Side-chain changes in a minibinder against a DUF3617 protein

The target was a DUF3617 domain-containing protein from Massilia.

Target sequence: MLAGACGMAAASPDDDKLRLLSCDMPSAAGRKEAVDWFNATAQILERDAGHRIAGPIRLGKACLQDVTVAGGFGLVMVQGDICNTRLEDFTDALAAAGTPLGTEAEASRPEVVLGMQGANRGYQVTRGRMDPRTGKFQPGATPYAFTCMAAEGGPQ

Starting binder sequence: MSEPYREFIRMILADPANIPEAARRAKAALGLPEPLETLIREARDQYNRVKLFKGTSFMRRVLSA

Structure prediction before any mutation:
């Protein structure tokens, strides 16, 4: 069976933080703590360009580094380098937190290796990392990056 | 979050060849309070972000709503 789905506990504090960074809504019980953690951890970028968490963070079994949160005017985007040794450890952690990455054939870019469109957001794993200022992919510190987008105001 | 900001994005995507001009028209049409230079920077970034999700049903929903 999908023991991971059956054996996964209700939302943990790390799952709520991972939801936040995957453009998802944290659980009602954990939302304040996840938001407080983000505000205490992230550095505000110049001129309201967004927020950044430079160092590696581990949320459950997921590892992300150089996380940026940017947005405005109707959309938010989160990006981070996936620092797990195995990509499967990252995707399993996302699935456990409620953000499964499937084999959806929505990739319009050759860099996209995994993708999923949810009801209110999209998620992608890419080879390399897209720079929003230029639209070009750059080699990252790790082979894969995670990106999600949601409409501001997001899911309720 | 509000409809004016979604309409801003739609207006930028309708004319991506001249983003500064599209942002200026959108600011005027929608009454957005942000300085024009901020809107131009955000329009460029949002254009690239949207292109990353081009072709997904999520992005099609955002652009058609």
């Amino acid at each position: 069976m999908l023991a991971g789905a059956c054996g996964m506990a209700a939302a943990s504090p790390d799952d709520d933080k991972l939801r936040l960074l995957s453009c998802d809504m944290p659980s009602a019980a954990g939302r304040k703590e996840a938001v407080d953690w983000f505000n205490a951890t992230a550095q505000i970028l110049e001129r309201d360009a967004g927020h950044r968490i430079a160092g590696p963070i581990r949320l459950g079994k997921a590892c992300l580094q150089d996380v940026t949160v940017a947005g405005g005017f109707g959309l938010v985007m989160v990006q981070g380098d996936i620092c797990n040794t195995r990509l499967e450890d990252f995707t399993d952690a996302l699935a456990a937190a409620g953000t499964p990455l499937g084999t959806e054939a929505e990739a319009s870019r050759p860099e996209v290796v995994l993708g999923m469109q949810g009801a209110n957001r999209g998620y992608q794993v890419t080879r390399g990392r897209m720079d929003p200022r230029t639209g070009k992919f750059q080699p990252g510190a790790t082979p894969y990056a995670f990106t999600c987008m949601a409409a501001e105001g997001g899911p309720q | 979050m509000s409809e004016p900001y979604r309409e801003f994005i739609r207006m930028i995507l309708a004319d991506p060849a001249n983003i500064p001009e599209a942002a200026r028209r959108a600011k005027a049409a929608l009454g957005l309070p942000e300085p024009l230079e901020t809107l131009i920077r955000e329009a460029r970034d949002q254009y690239n972000r949207v292109k990353l999700f081009k072709g997904t049903s999520f992005m099609r929903r955002v652009l058609s709503a």

Every structure and every change in binding described here was computed, and none was measured.

The first trial made the mutation Arg44Tyr in the binder's third helix, where the arginine only grazed target Pro132. Predicted binding was about the same, so the starting sequence remained the working design. The tyrosine found no lasting partner, which suggested that this position contributed little to the interface.

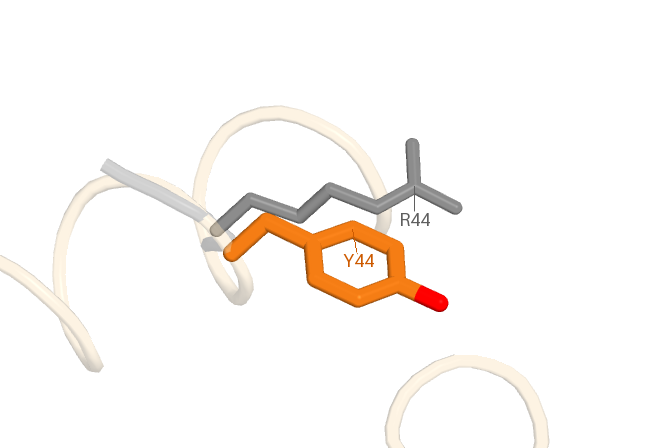
Arg44Tyr, with the old side chain in gray and the new one in orange; target residues, otherwise blue, are too distant to be drawn. The close-ups each come from a single predicted structure, whose polar contacts are dashed; a bond that most other predictions lack is treated as absent in the text.

Next came Asn48His, in the same helix. The asparagine hydrogen-bonded to the backbone of target Pro132 and lay against that proline and Gly135. Predicted binding held level, and the mutation was set aside. Histidine kept both packing contacts, added target Thr134 and moved the hydrogen bond to that residue's backbone, apparently an even exchange.

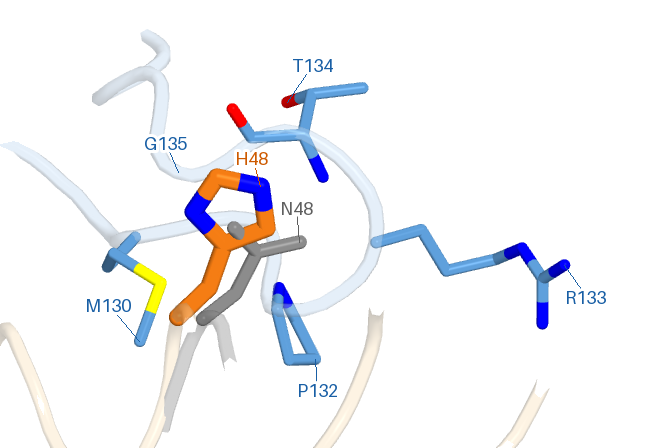
Asn48His beside target Met130, Pro132, Arg133, Thr134 and Gly135.

Thr38Tyr enlarged a third-helix residue that had no consistent contact with the target. It made no real difference to predicted binding and was not kept. The tyrosine reached target Phe73, but binder Glu34 lost its contact with that ring, and binder Arg41 came near the like charge of target Arg133. Gains and losses may have cancelled.

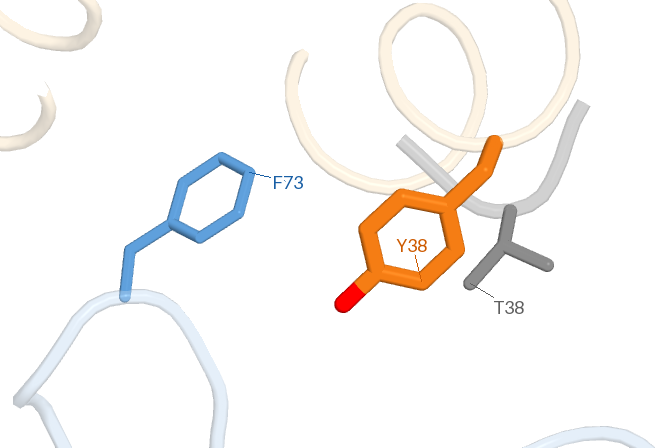
Thr38Tyr with target Phe73.

In the binder's fourth helix, Met59Leu replaced a side chain that rested on target Met149. Predicted binding was weaker, and methionine stayed. The variant could not be placed reliably on the target, so its contacts offered no explanation. Branched leucine may have fitted the space less well than flexible methionine.

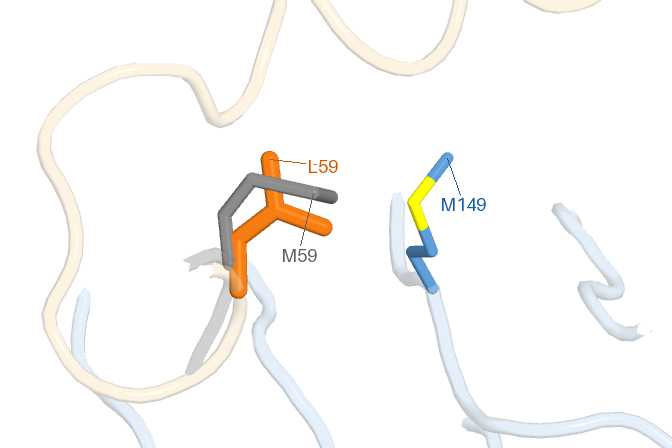
Met59Leu with target Met149.

Asp45Asn removed a negative charge from the third helix, at a residue that just brushed target Pro132 and Arg133. With predicted binding essentially unchanged, the aspartate was retained. Asparagine made the same light contacts, while binder Glu34 slipped off target Phe73. The charge seemed to matter little here, despite the nearby arginine.

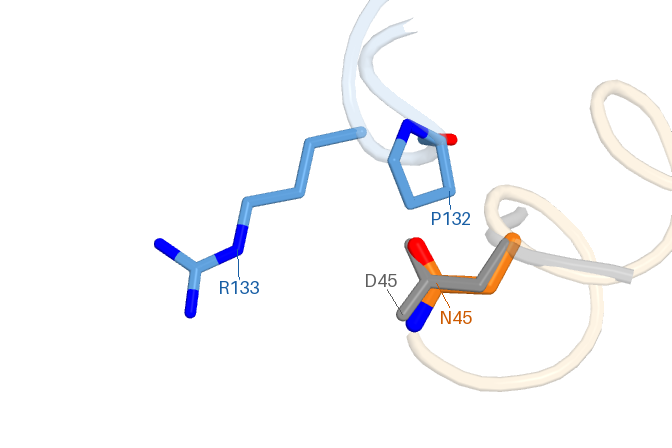
Asp45Asn with target Pro132 and Arg133.

Ile9Asn put a polar side chain into the first helix, where isoleucine had only skimmed target Phe73 and Leu75. Predicted binding became much stronger, and this variant became the working design. The asparagine formed a hydrogen bond to the backbone of target Phe73. An amide can pair with an exposed loop backbone as a hydrocarbon cannot, which probably explained the gain. Elsewhere, binder Asp45 settled against target Pro132 and Arg133, binder Arg49 and Met59 drew away from target Met149, and binder Glu42 approached the like charge of target Asp48.

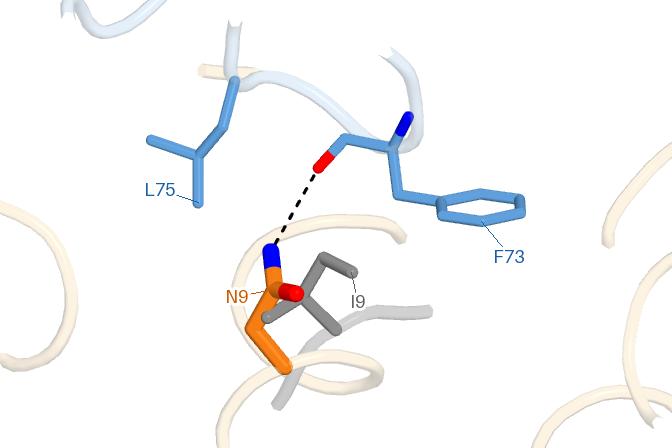
Ile9Asn with target Phe73 and Leu75.

Lys51His + Leu52Met changed two neighbours in the third helix. The lysine sat near the positive charge of target Arg109, and the leucine pressed against target Met130, Phe137 and Thr147. The pair gave stronger predicted binding and was carried forward. Histidine made only slight contact with the arginine, while methionine kept all of the leucine's partners. A mostly neutral histidine may have eased repulsion, or methionine may have followed the surface more closely, but the trial could not separate the two.

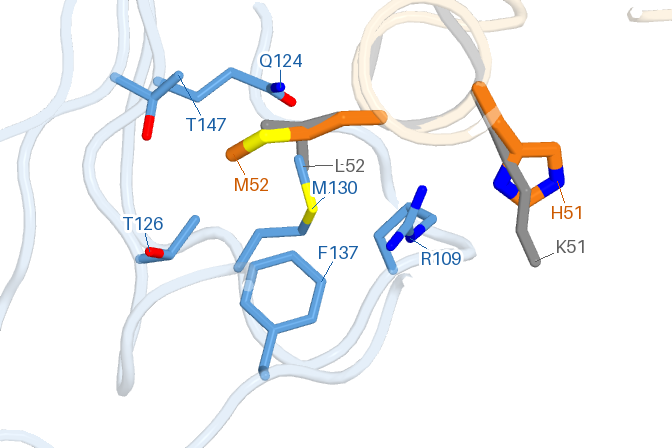
Lys51His + Leu52Met among target Arg109, Gln124, Thr126, Met130, Phe137 and Thr147.

Phe53Val shortened a third-helix side chain that lay across two target strands, at Gly122, Tyr123 and Gln124 and at Thr147, Cys148 and Met149. The result was far weaker predicted binding, and the mutation was dropped. No dependable bound arrangement emerged. Glycine leaves room on a sheet for a flat ring, and valine was probably too short to cover that surface.

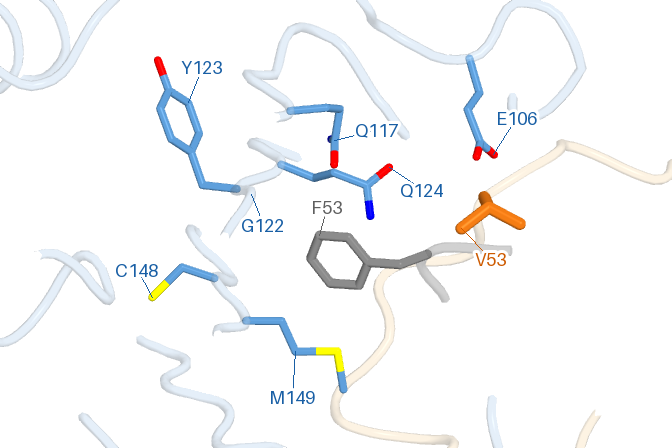
Phe53Val laid onto the working design's pose, with target residues including Gly122, Tyr123, Gln124, Cys148 and Met149.

Asp45Phe returned to the binder aspartate that now leaned on target Pro132 and Arg133. Binding was predicted to be weaker, so the working design stood. The ring touched the same two residues, and the contacts alone did not explain the loss. Since asparagine had been tolerated earlier, the site may have suited a small polar group better than a bulky hydrophobic one.

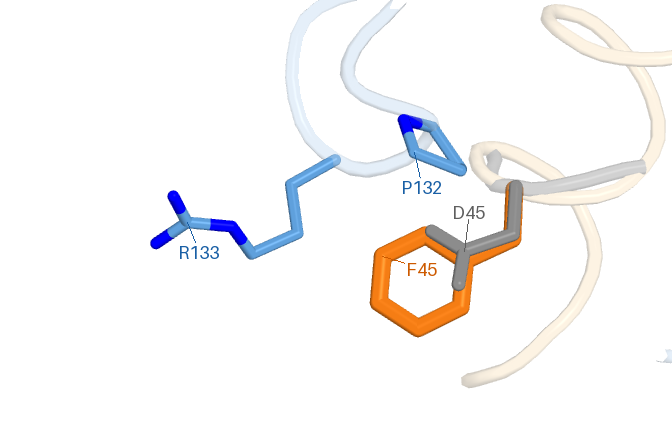
Asp45Phe with target Pro132 and Arg133.

Phe58Met exchanged a fourth-helix ring that nestled among target Gln117, Asn120, Arg121, Met149 and Ala150. Predicted binding weakened sharply, and phenylalanine was kept. The variant's position on the target was uncertain. Methionine is also hydrophobic, so the site probably depended on the breadth and rigidity of the ring.

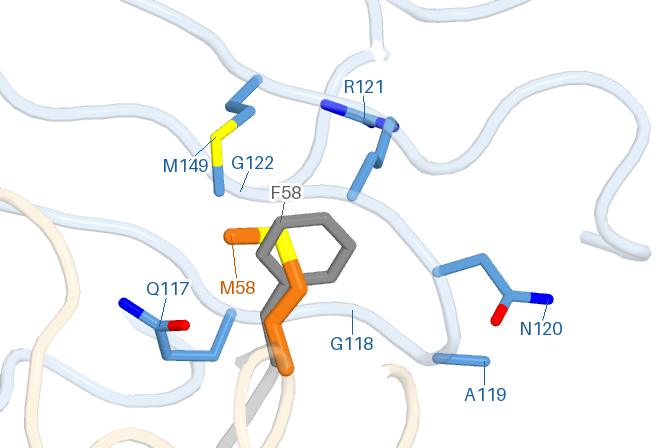
Phe58Met with target Gln117 through Gly122 and Met149.

Ala23Val added bulk in the second helix, where alanine made no regular contact with the target. Predicted binding was stronger, and the mutation joined the working design. Valine also stayed clear of the target, and binder Glu34 and Leu39 eased away from target Phe73. These contacts did not account for the gain, although altered packing between the binder's own helices was one possibility.

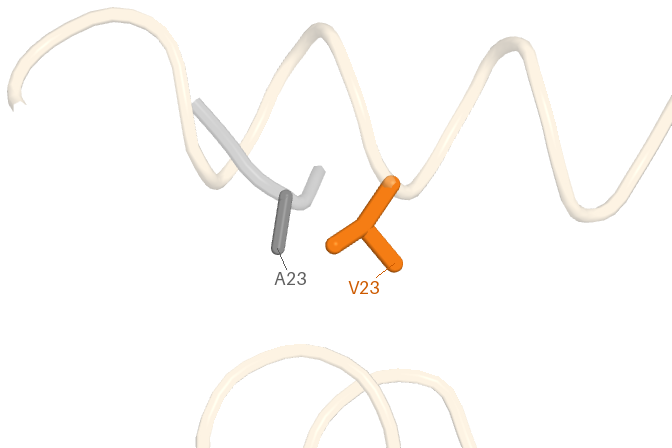
Ala23Val, with no target residue near enough to be drawn.

Met52Asn altered the binder residue whose side chain covered target Met130, Phe137 and Thr147 and whose backbone hydrogen-bonded to target Gln124. Much weaker predicted binding followed, and methionine remained. The complex could not be modelled with confidence. Leucine and methionine had both fitted this largely nonpolar patch, so asparagine was likely too short and too polar for it.

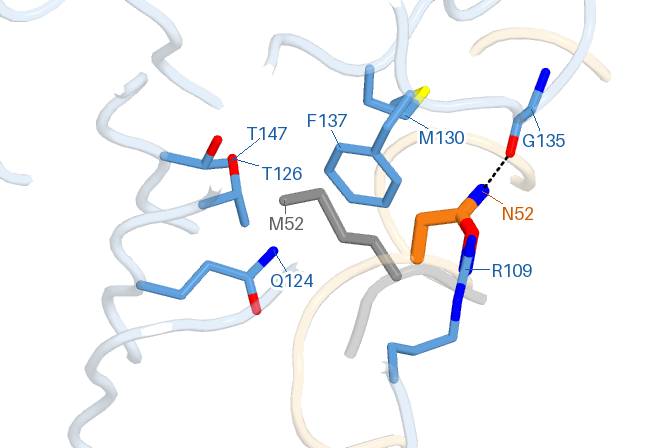
Met52Asn with target residues including Gln124, Met130, Phe137 and Thr147.

Gln46Phe + Ser57Thr combined mutations in the third and fourth helices. The glutamine hydrogen-bonded to the backbone of target Gly72 and touched Phe73, while the serine hydrogen-bonded to target Glu104 and Glu106. Predicted binding scarcely moved, and neither mutation was adopted. The new ring spread over target Ala70 through Phe73 and Leu75, whereas threonine only grazed target Glu106 and Gln117. Binder Ala43, Arg49 and Val50 also gained contacts with target Phe73, Pro132 and Leu75, respectively. Extra packing may have offset the lost hydrogen bonds, but neither mutation was tested alone.

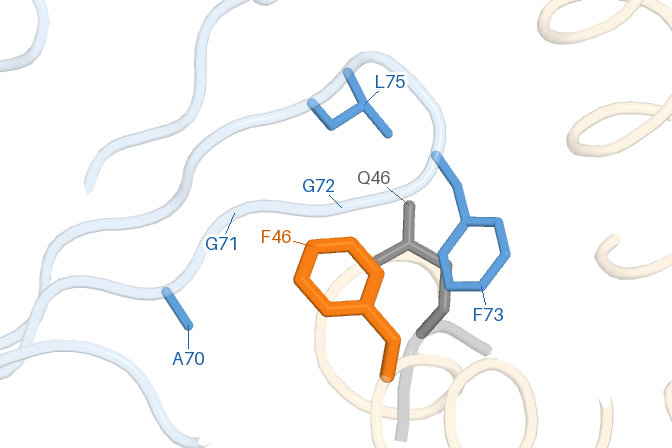
Gln46Phe with target Ala70, Gly71, Gly72, Phe73 and Leu75.

Leu39Phe placed a ring at a third-helix position that by then had only marginal contact with target Phe73. Predicted binding was far weaker, so leucine stayed. There was no trustworthy bound structure to inspect. The larger side chain may have crowded the target loop or disturbed the binder's own core.

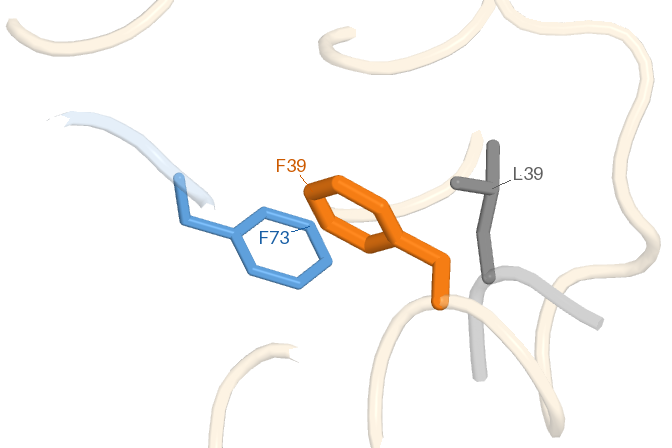
Leu39Phe laid onto the working design's pose, with target Phe73.

One helical turn along, Glu42Tyr replaced a glutamate that lay against target Phe73. The variant was predicted to bind much more weakly and was discarded. Tyrosine still touched that ring, and binder Leu39 and Arg49 regained contact with target Phe73 and Met149, respectively. However, binder Tyr5 lost target Gly74, and binder Gln46 lost target Phe73. The added bulk may have displaced its neighbours around this loop.

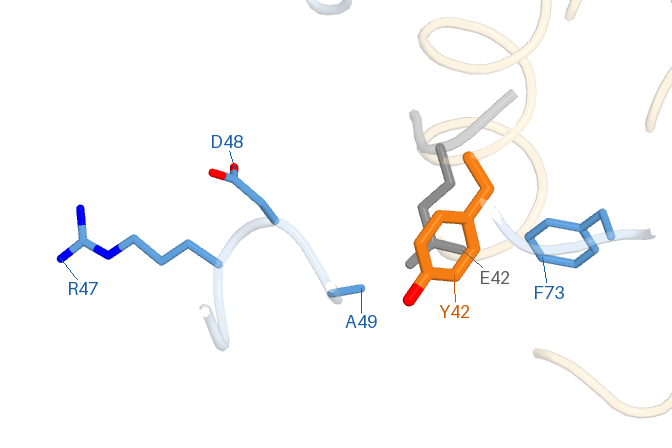
Glu42Tyr with target Arg47, Asp48, Ala49 and Phe73.

Phe53Tyr added a hydroxyl to the binder ring that spanned the target strands around Gly122 and Cys148. This weakened predicted binding greatly, and the working design was left alone. The variant had no well-defined placement on the target. Taken with the valine result, this suggested a close fit that needed a ring but had no room or hydrogen-bond partner for a hydroxyl.

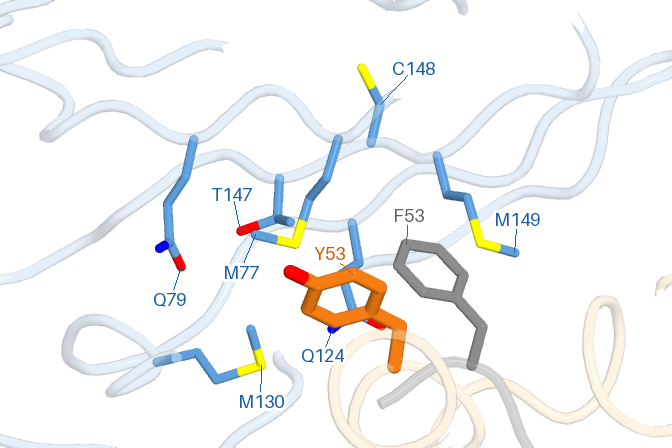
Phe53Tyr with target residues including Met77, Gln79, Gln124, Met130, Thr147 and Met149.

Glu34Tyr changed a binder loop residue that no longer had a steady partner on the target. Predicted binding stayed about level, and the mutation was not taken up. Tyrosine found no partner either, consistent with a position outside the interface.

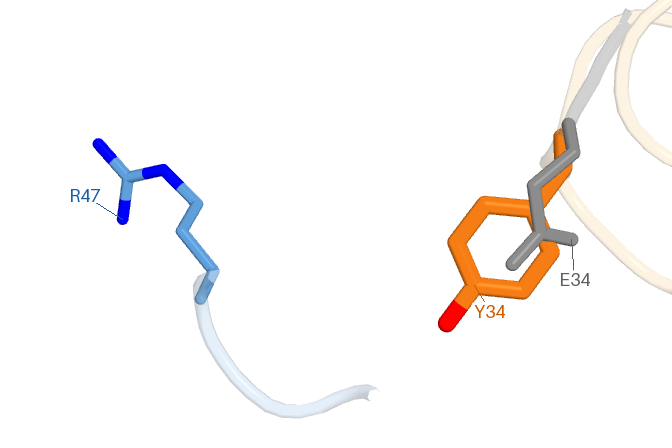
Glu34Tyr with target Arg47.

The best design overall carried Ile9Asn + Ala23Val + Lys51His + Leu52Met. Its predicted binding was much stronger than that of the starting binder, and its interface was modelled with confidence.

Final binder sequence: MSEPYREFNRMILADPANIPEAVRRAKAALGLPEPLETLIREARDQYNRVHMFKGTSFMRRVLSA

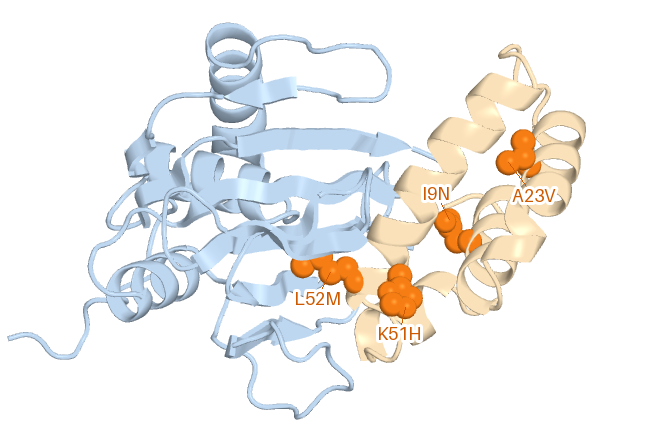
The final complex, with the target in pale blue, the binder in pale orange, and the side chains from Ile9Asn + Ala23Val + Lys51His + Leu52Met as orange spheres.

Against this target, the predictions favored hydrophobic side chains of particular shapes on the strands. Binder positions 53 and 58 did best with phenylalanine near target Gly122 and Met149, and position 52 with a long nonpolar side chain against target Met130, Phe137 and Thr147. Methionine there was favored together with histidine at 51. Along the target's loops, binder Asn9, Gln46 and Asn48 offered amides to the backbones of target Phe73, Gly72 and Pro132, respectively, with the clearest evidence for Asn9. Away from the interface, valine was preferred to alanine at binder position 23.

The predictions disfavored shrinking or hydroxylating binder Phe53, removing the ring at 58, a short polar residue at 52 and leucine at 59. They also argued against aromatic bulk at binder positions 39 and 42, beside target Phe73, and at 45, beside target Pro132 and Arg133.